# Fitting a nanobody to TnpV, side chain by side chain

A phenylalanine sits near the end of our target's chain, just where a helix gives way to a short tail. Around it lie methionines, a leucine and many glutamates, making a site that is both greasy and acidic. The target is the TnpV protein of Enterococcus, or possibly one domain of it, and the binder is a nanobody.

Target sequence: MTGNHELSKQEMMIQEYLQENQATLYHELYLSGELMIYLKKKEEQLKTKEQKIFQKLLQQRVEQLPTELLHRTQVINQLKEKAHEMTLEDLFPV

Starting nanobody: QVQLVESGGGLVQVGGSLRLSCVVSGSILLILTTGWYRQAPGKRREMVADIRLYGRTNYAGSVKGRFTISRDNAKKTSYLQMNNVKPEDTGVYYCRLKGPRVYWGQGTQVTVSS

Folding the sequences together gives this model.
Amino acid sequence: MTGNHELSKQEMMIQEYLQENQATLYHELYLSGELMIYLKKKEEQLKTKEQKIFQKLLQQRVEQLPTELLHRTQVINQLKEKAHEMTLEDLFPV
Amino acid sequence: QVQLVESGGGLVQVGGSLRLSCVVSGSILLILTTGWYRQAPGKRREMVADIRLYGRTNYAGSVKGRFTISRDNAKKTSYLQMNNVKPEDTGVYYCRLKGPRVYWGQGTQVTVSS
């Protein structure tokens, strides 16, 4: 271990998935020195996908959002949770 | 090390109830799905129920309306409440956690007697 903590939690989860389910790819990336590039690229792809899913869910609900701030925030947070779950389910299908 | 320990199995009469527990020890980065599976003698392991990251549940058709899955995240425990049990429910019950990795318990025996 290098002792520097460059990996985010999401990057650590992606790495764990590679090691468990795509070991050949993991080893090729590790040996070539491309692992960090791959993890950051994959994390950016997931962030973009999650944002797109969230915006679609929000667009479907926009005219029916509560007007009261606390309740509106609660609904928006529920949509964020749903988008996050959908994104992770696509990433880790097994 | 991550371990899953099932408990609560045993002998139960037809029509009776039983509650299974699964306790997680160790640290897991992410749990997307917590589930219960079962295996009867001579059959393949089958899904009974699962619960997703934000609480959505699924049930096998054969147990829907009779079994309920729940969890307590603070106690790192999941539960399978088995009501109105039938002889067909006999088998070894396993808990399963899915995230980047999959973890299985060693199983607990449930035997439904007439």

Nothing here is measured: every structure and every effect on binding is a computer prediction. Residues are numbered sequentially along each chain, not by an antibody scheme.

The nanobody's CDR1 loop starts out against target M12, M13 and L88. CDR2 lies along the target helix carrying E81, H84, E85 and E89, while CDR3 spans from target E16 and E20 to F92 and V94 in the tail. Each round makes substitutions in the running best, initially the starting nanobody.

## The late helix and the tail

What happens when L32N, V102S and Y103N come together? Predicted affinity falls sharply, and the model cannot place the nanobody reliably. Binder L32 rests against target L88, while binder V102 and Y103 only graze target V94 and E16. Shedding hydrophobic surface may be the cost, but no single substitution can be blamed.

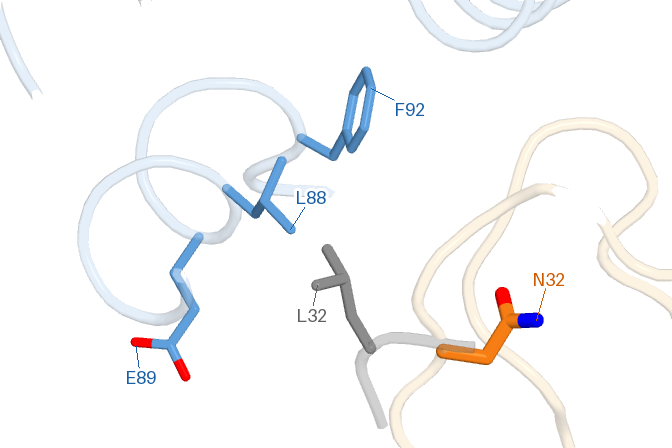
L32N laid onto the earlier pose near target L88, E89 and F92, with the old side chain gray, the new one orange and target residues blue. Only one of the repeated predictions is pictured each time, with dashes for its possible hydrogen bonds; a bond that most other predictions lack is treated as absent in the text.

How does L53I fare in CDR2? It is predicted to impair binding, and the pose becomes uncertain. Binder L53 hydrogen-bonds to target E85 through its backbone, which isoleucine also has, so the contacts offer no clear explanation.

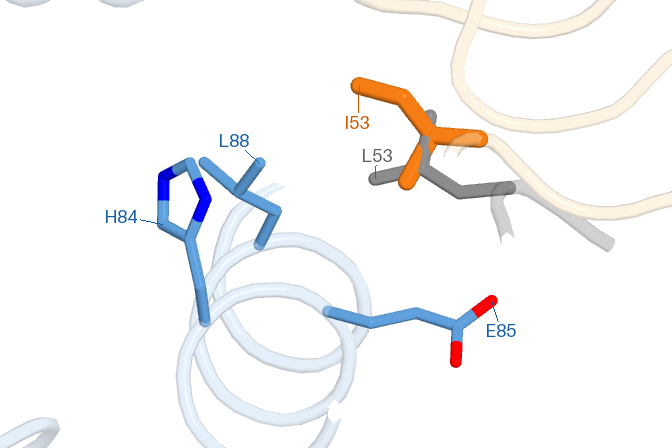
L53I beside target H84, E85 and L88.

What does K98R do in CDR3? Predicted affinity rises, and this variant becomes the running best. The lysine hydrogen-bonds to the backbone of target F92 and leans on V94. Arginine does the same, also reaches the backbones of target E89 and P93, and forms a salt bridge with E89. Its broad guanidinium group probably suits the exposed carbonyls here.

Elsewhere, the backbone bond to target E85 passes from binder L53 to Y54, and binder R56 and R101 lose their salt bridges to target E89 and E16, respectively.

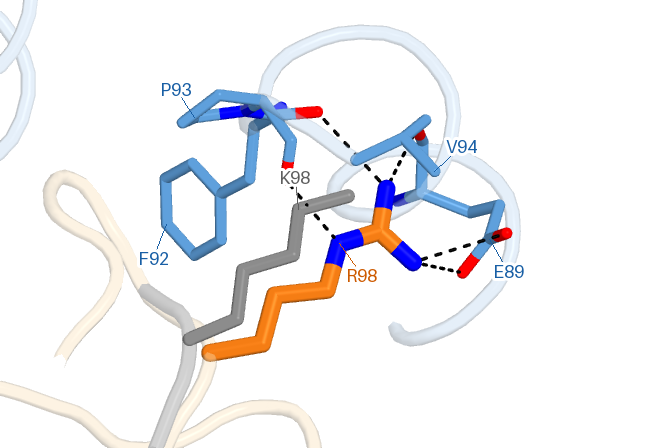
K98R with target E89, F92, P93 and V94.

What about L32F, L53F and R98K as a set? They are predicted to impair binding severely, leaving no dependable pose. Binder L32 now nestles among target E85, L88, E89 and F92, where a ring might be crowded, whereas binder L53 has little contact. Restoring lysine also undoes the previous gain, so the causes are entangled.

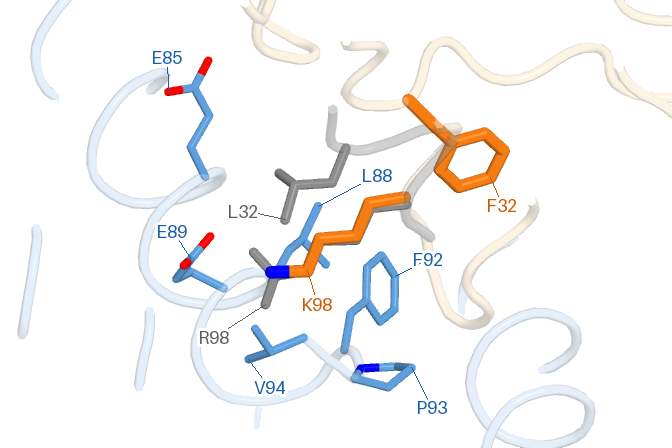
R98K and L32F laid onto the earlier pose, with target E85, L88, E89, F92, P93 and V94.

What is the effect of Y54S? Predicted affinity drops steeply, and the model finds no convincing arrangement. Binder Y54 lies across target E81, H84 and E85, with a backbone bond to E85. Serine keeps a hydroxyl but cannot cover that stretch of helix, which suggests the ring matters.

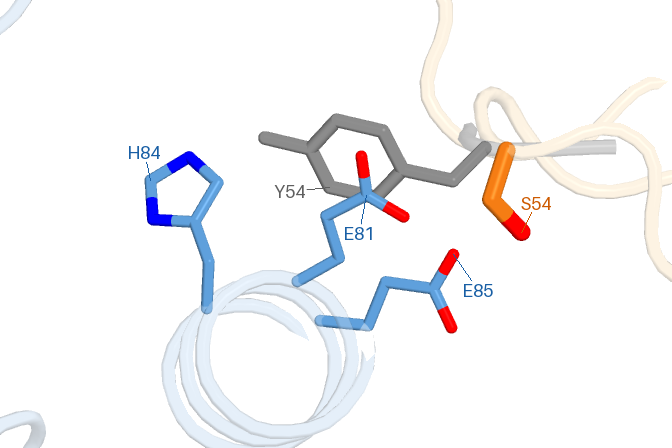
Y54S laid onto the earlier pose beside target E81, H84 and E85.

And L53V, next door? Predicted affinity is essentially unchanged, so the running best stays. Leucine only brushes target H84, E85 and L88, while valine settles against E85. Binder L29 and L30 gain backbone bonds to target E16, but other contacts go, including binder L30 with target L88 and binder P100 with target F92. The trades appear to cancel. Since valine branches like isoleucine, branching alone cannot explain the L53I result.

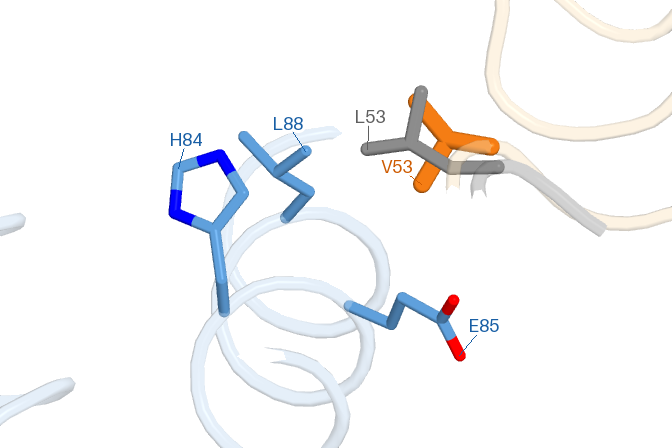
L53V beside target H84, E85 and L88.

## Across the two helices

How do L30I, R52H and R56S perform together? They are predicted to improve binding, and all three enter the running best. Binder I30 keeps leucine's contacts with target M13 and F92, exchanges L88 for Y17, and adds a backbone bond to E16. Binder H52 replaces salt bridges to target E85 and E89 with a hydrogen bond and close packing against E85. Binder S56 gives up a salt bridge to E85 and makes no lasting contact.

Binder L29 also gains a backbone bond to target E16, and binder V102 meets target V94, while binder R98 loses its bond to target E89's backbone. This round cannot apportion credit, but it shows that a design can give up salt bridges and still come out ahead.

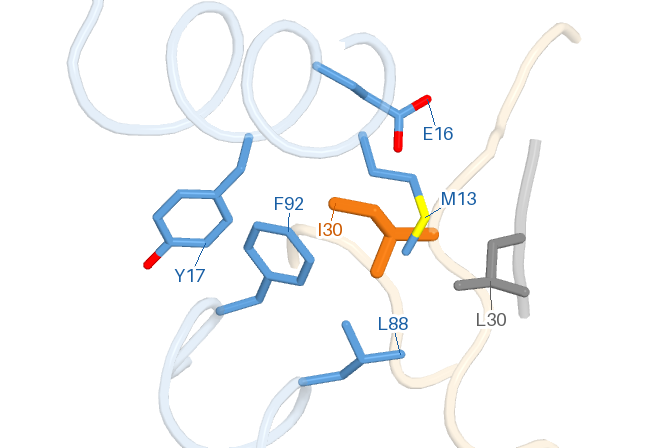
L30I among target M13, E16, Y17, L88 and F92.

What comes of S27G in CDR1? Predicted affinity falls a long way, with no trustworthy pose. Binder S27 hardly reaches target E16, so lost contact explains little. Glycine may loosen the loop that presents binder L29 and I30.

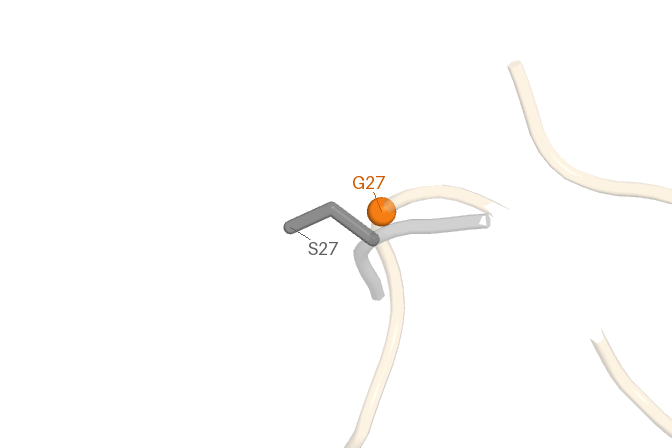
S27G laid onto the earlier pose, with no target residue close enough to draw.

How is L53P received? It is predicted to impair binding badly, and the placement becomes unreliable. The leucine only skims target H84, E85 and L88. Proline, however, restricts the backbone and removes its amide hydrogen, which could disturb CDR2 beside E85.

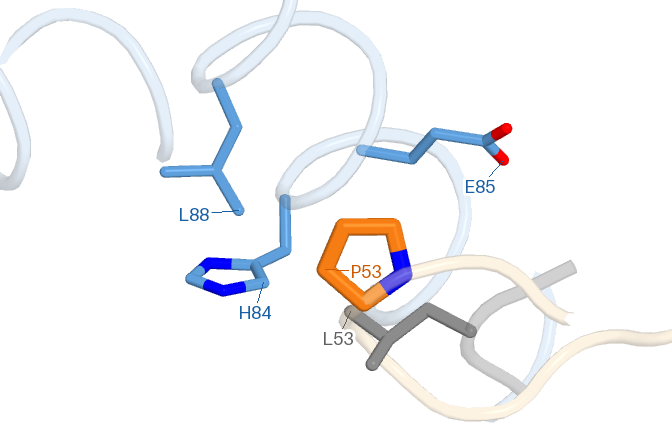
L53P beside target H84, E85 and L88.

What follows from I28L, I30L and Y54W? Predicted affinity plunges, and no clear pose emerges. Binder I28 is marginal to target E16, but binder I30 sits against target M13, Y17 and F92, and binder Y54 covers target E81, H84 and E85. Reshaping either of those contacts could be costly, though their effects cannot be separated.

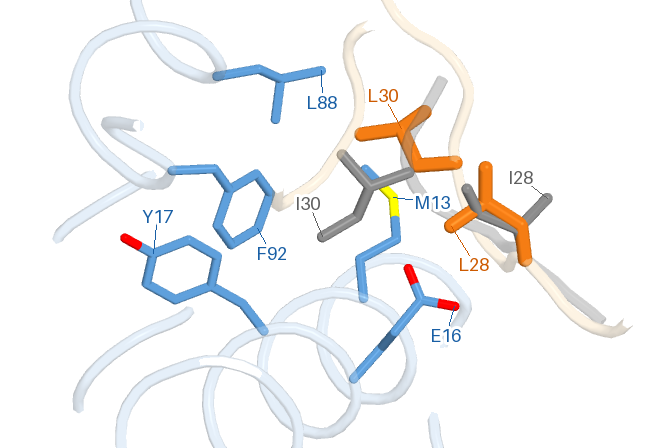
I30L and I28L laid onto the earlier pose, with target M13, E16, Y17, L88 and F92.

What does G99Y bring to CDR3? It is predicted to weaken binding greatly, leaving the pose unresolved. Binder G99 makes only glancing contact with target V94, yet lies between R98 and P100, which both engage the target. Tyrosine may not fit, or the turn may need glycine's flexibility.

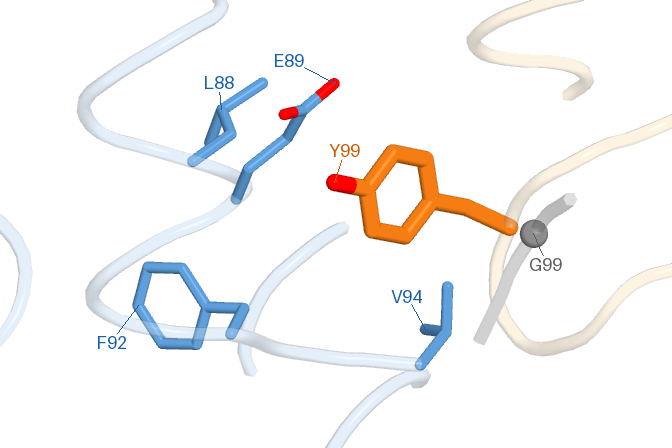
G99Y near target L88, E89, F92 and V94.

How does H52F compare? Predicted affinity is far lower, and the model cannot settle on a complex. Binder H52 both touches target E85 and hydrogen-bonds to it. Phenylalanine offers a ring without a donor, probably a poor partner for a carboxylate.

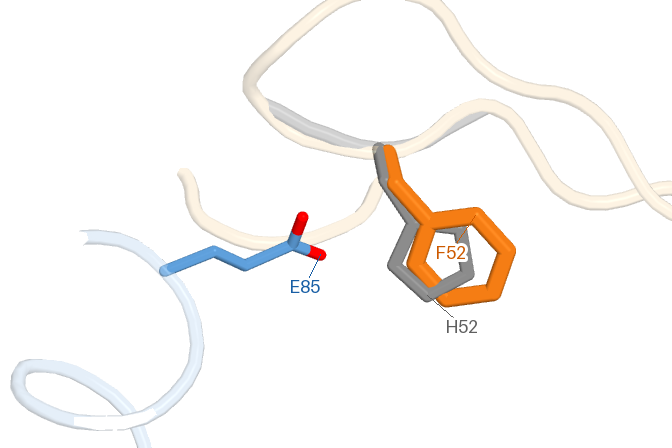
H52F laid onto the earlier pose beside target E85.

## The methionines and surrounding glutamates

What happens with L29Y? Predicted affinity rises, and the substitution joins the running best. Leucine lies against target M12 and M13, with a backbone bond to E16. Tyrosine retains all this and extends its packing to E16, while binder L53 closes on target E85. Flexible methionines often mould well to aromatic rings, which may account for the gain.

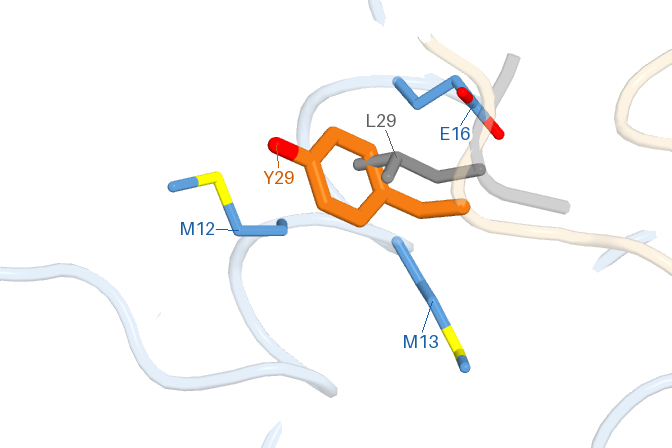
L29Y against target M12, M13 and E16.

What is the combined effect of S27Y, H52D and R98F? They are predicted to impair binding heavily, with no credible pose. Aspartate puts a negative charge where binder H52 bonds to target E85. Phenylalanine cannot reproduce binder R98's bond to the backbone of target F92, and tyrosine adds bulk at binder position 27, on the fringe near target E16. Any of these could contribute.

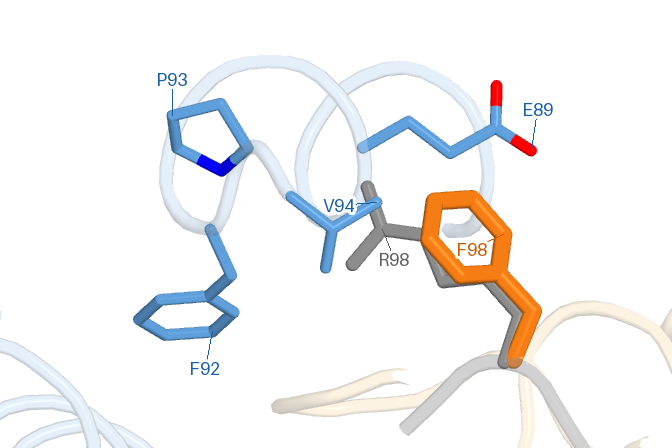
R98F laid onto the earlier pose, with target E89, F92, P93 and V94.

What about the reversion H52R on its own? Predicted affinity falls, so histidine stays. Arginine regains salt bridges to target E85 and E89, and binder L32 and Y54 pick up contacts along the same helix. Across the site, though, binder Y29 and I30 lose their backbone bonds to target E16, and I30 leaves target Y17. The longer side chain seems to favor one helix at the other's expense.

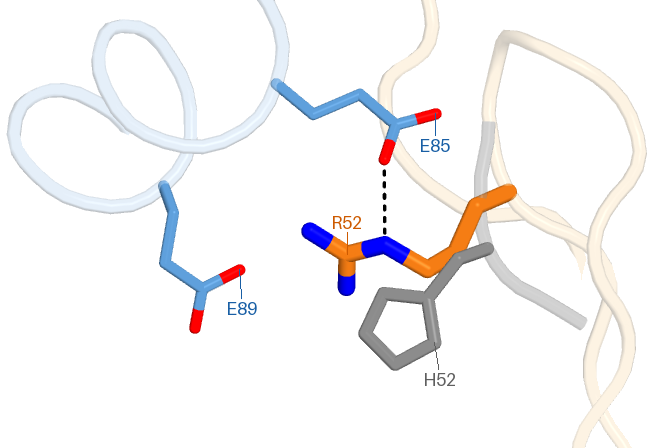
H52R with target E85 and E89.

How does L32R turn out? Predicted affinity drops drastically, and the nanobody has no well-defined position. Binder L32 sits against target L88 and E89. Despite the nearby glutamates, this spot probably calls for a compact hydrophobic group rather than a long, charged one.

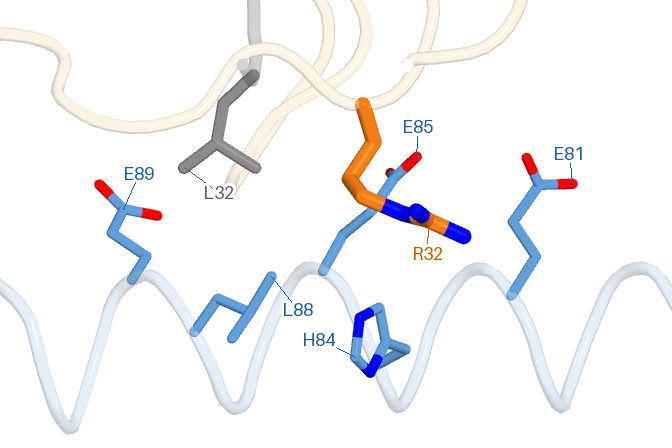
L32R near target E81, H84, E85, L88 and E89.

And what does R101L do? It is predicted to impair binding strongly, again without a reliable pose. Binder R101 forms a salt bridge with target E20. Leucine cannot, and would probably leave that carboxylate without a partner.

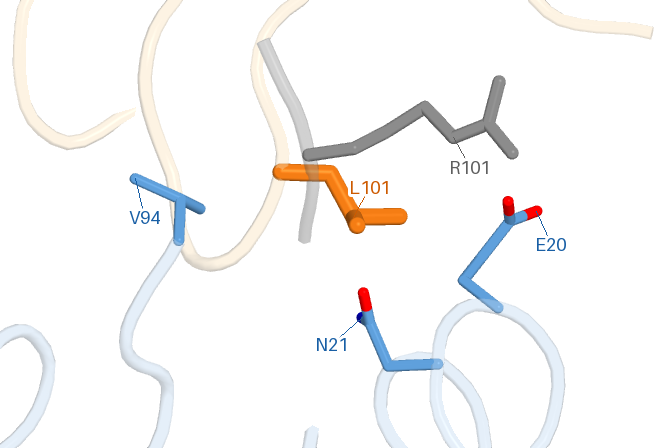
R101L laid onto the earlier pose, with target E20, N21 and V94.

## The whole interface

The best design overall is the one reached with L29Y, carrying L29Y, L30I, R52H, R56S and K98R. It is predicted to bind far better than the starting nanobody, and its interface is modelled with confidence.

Final nanobody: QVQLVESGGGLVQVGGSLRLSCVVSGSIYIILTTGWYRQAPGKRREMVADIHLYGSTNYAGSVKGRFTISRDNAKKTSYLQMNNVKPEDTGVYYCRLRGPRVYWGQGTQVTVSS

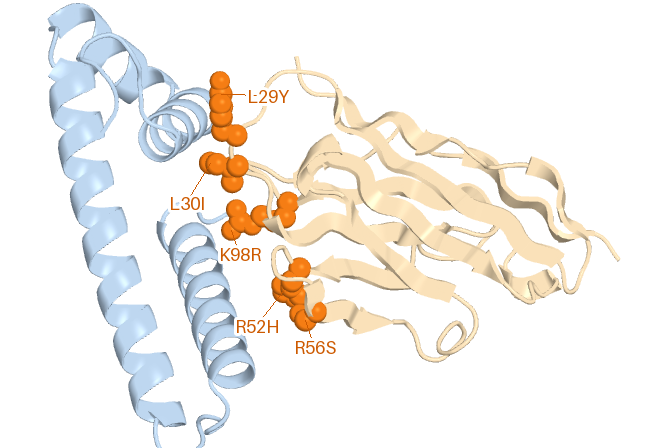
The final complex, with the target pale blue, the binder pale orange and side chains that differ from the start shown as orange spheres.

The predictions favor a CDR1 that covers the target's hydrophobic patch: an aromatic ring at binder position 29 over target M12 and M13, and aliphatic side chains at 30 and 32 against target M13, Y17, F92 and L88. In CDR2 they favor histidine at 52, a compact donor for target E85, and tyrosine at 54 along target E81 and E85. Leucine or valine serves at 53. In CDR3 they favor arginine at 98 for the target tail's backbone and at 101 for target E20, with the unvaried binder P100 meeting target E16, E20 and N21.

They disfavor glycine at binder position 27, isoleucine or proline at 53, serine at 54, tyrosine at 99, and nonpolar replacements at 52 or 101. Positive charge needs careful placement even on this acidic surface: arginine is predicted to help at 98 and 101, but to hurt at 32 and 52.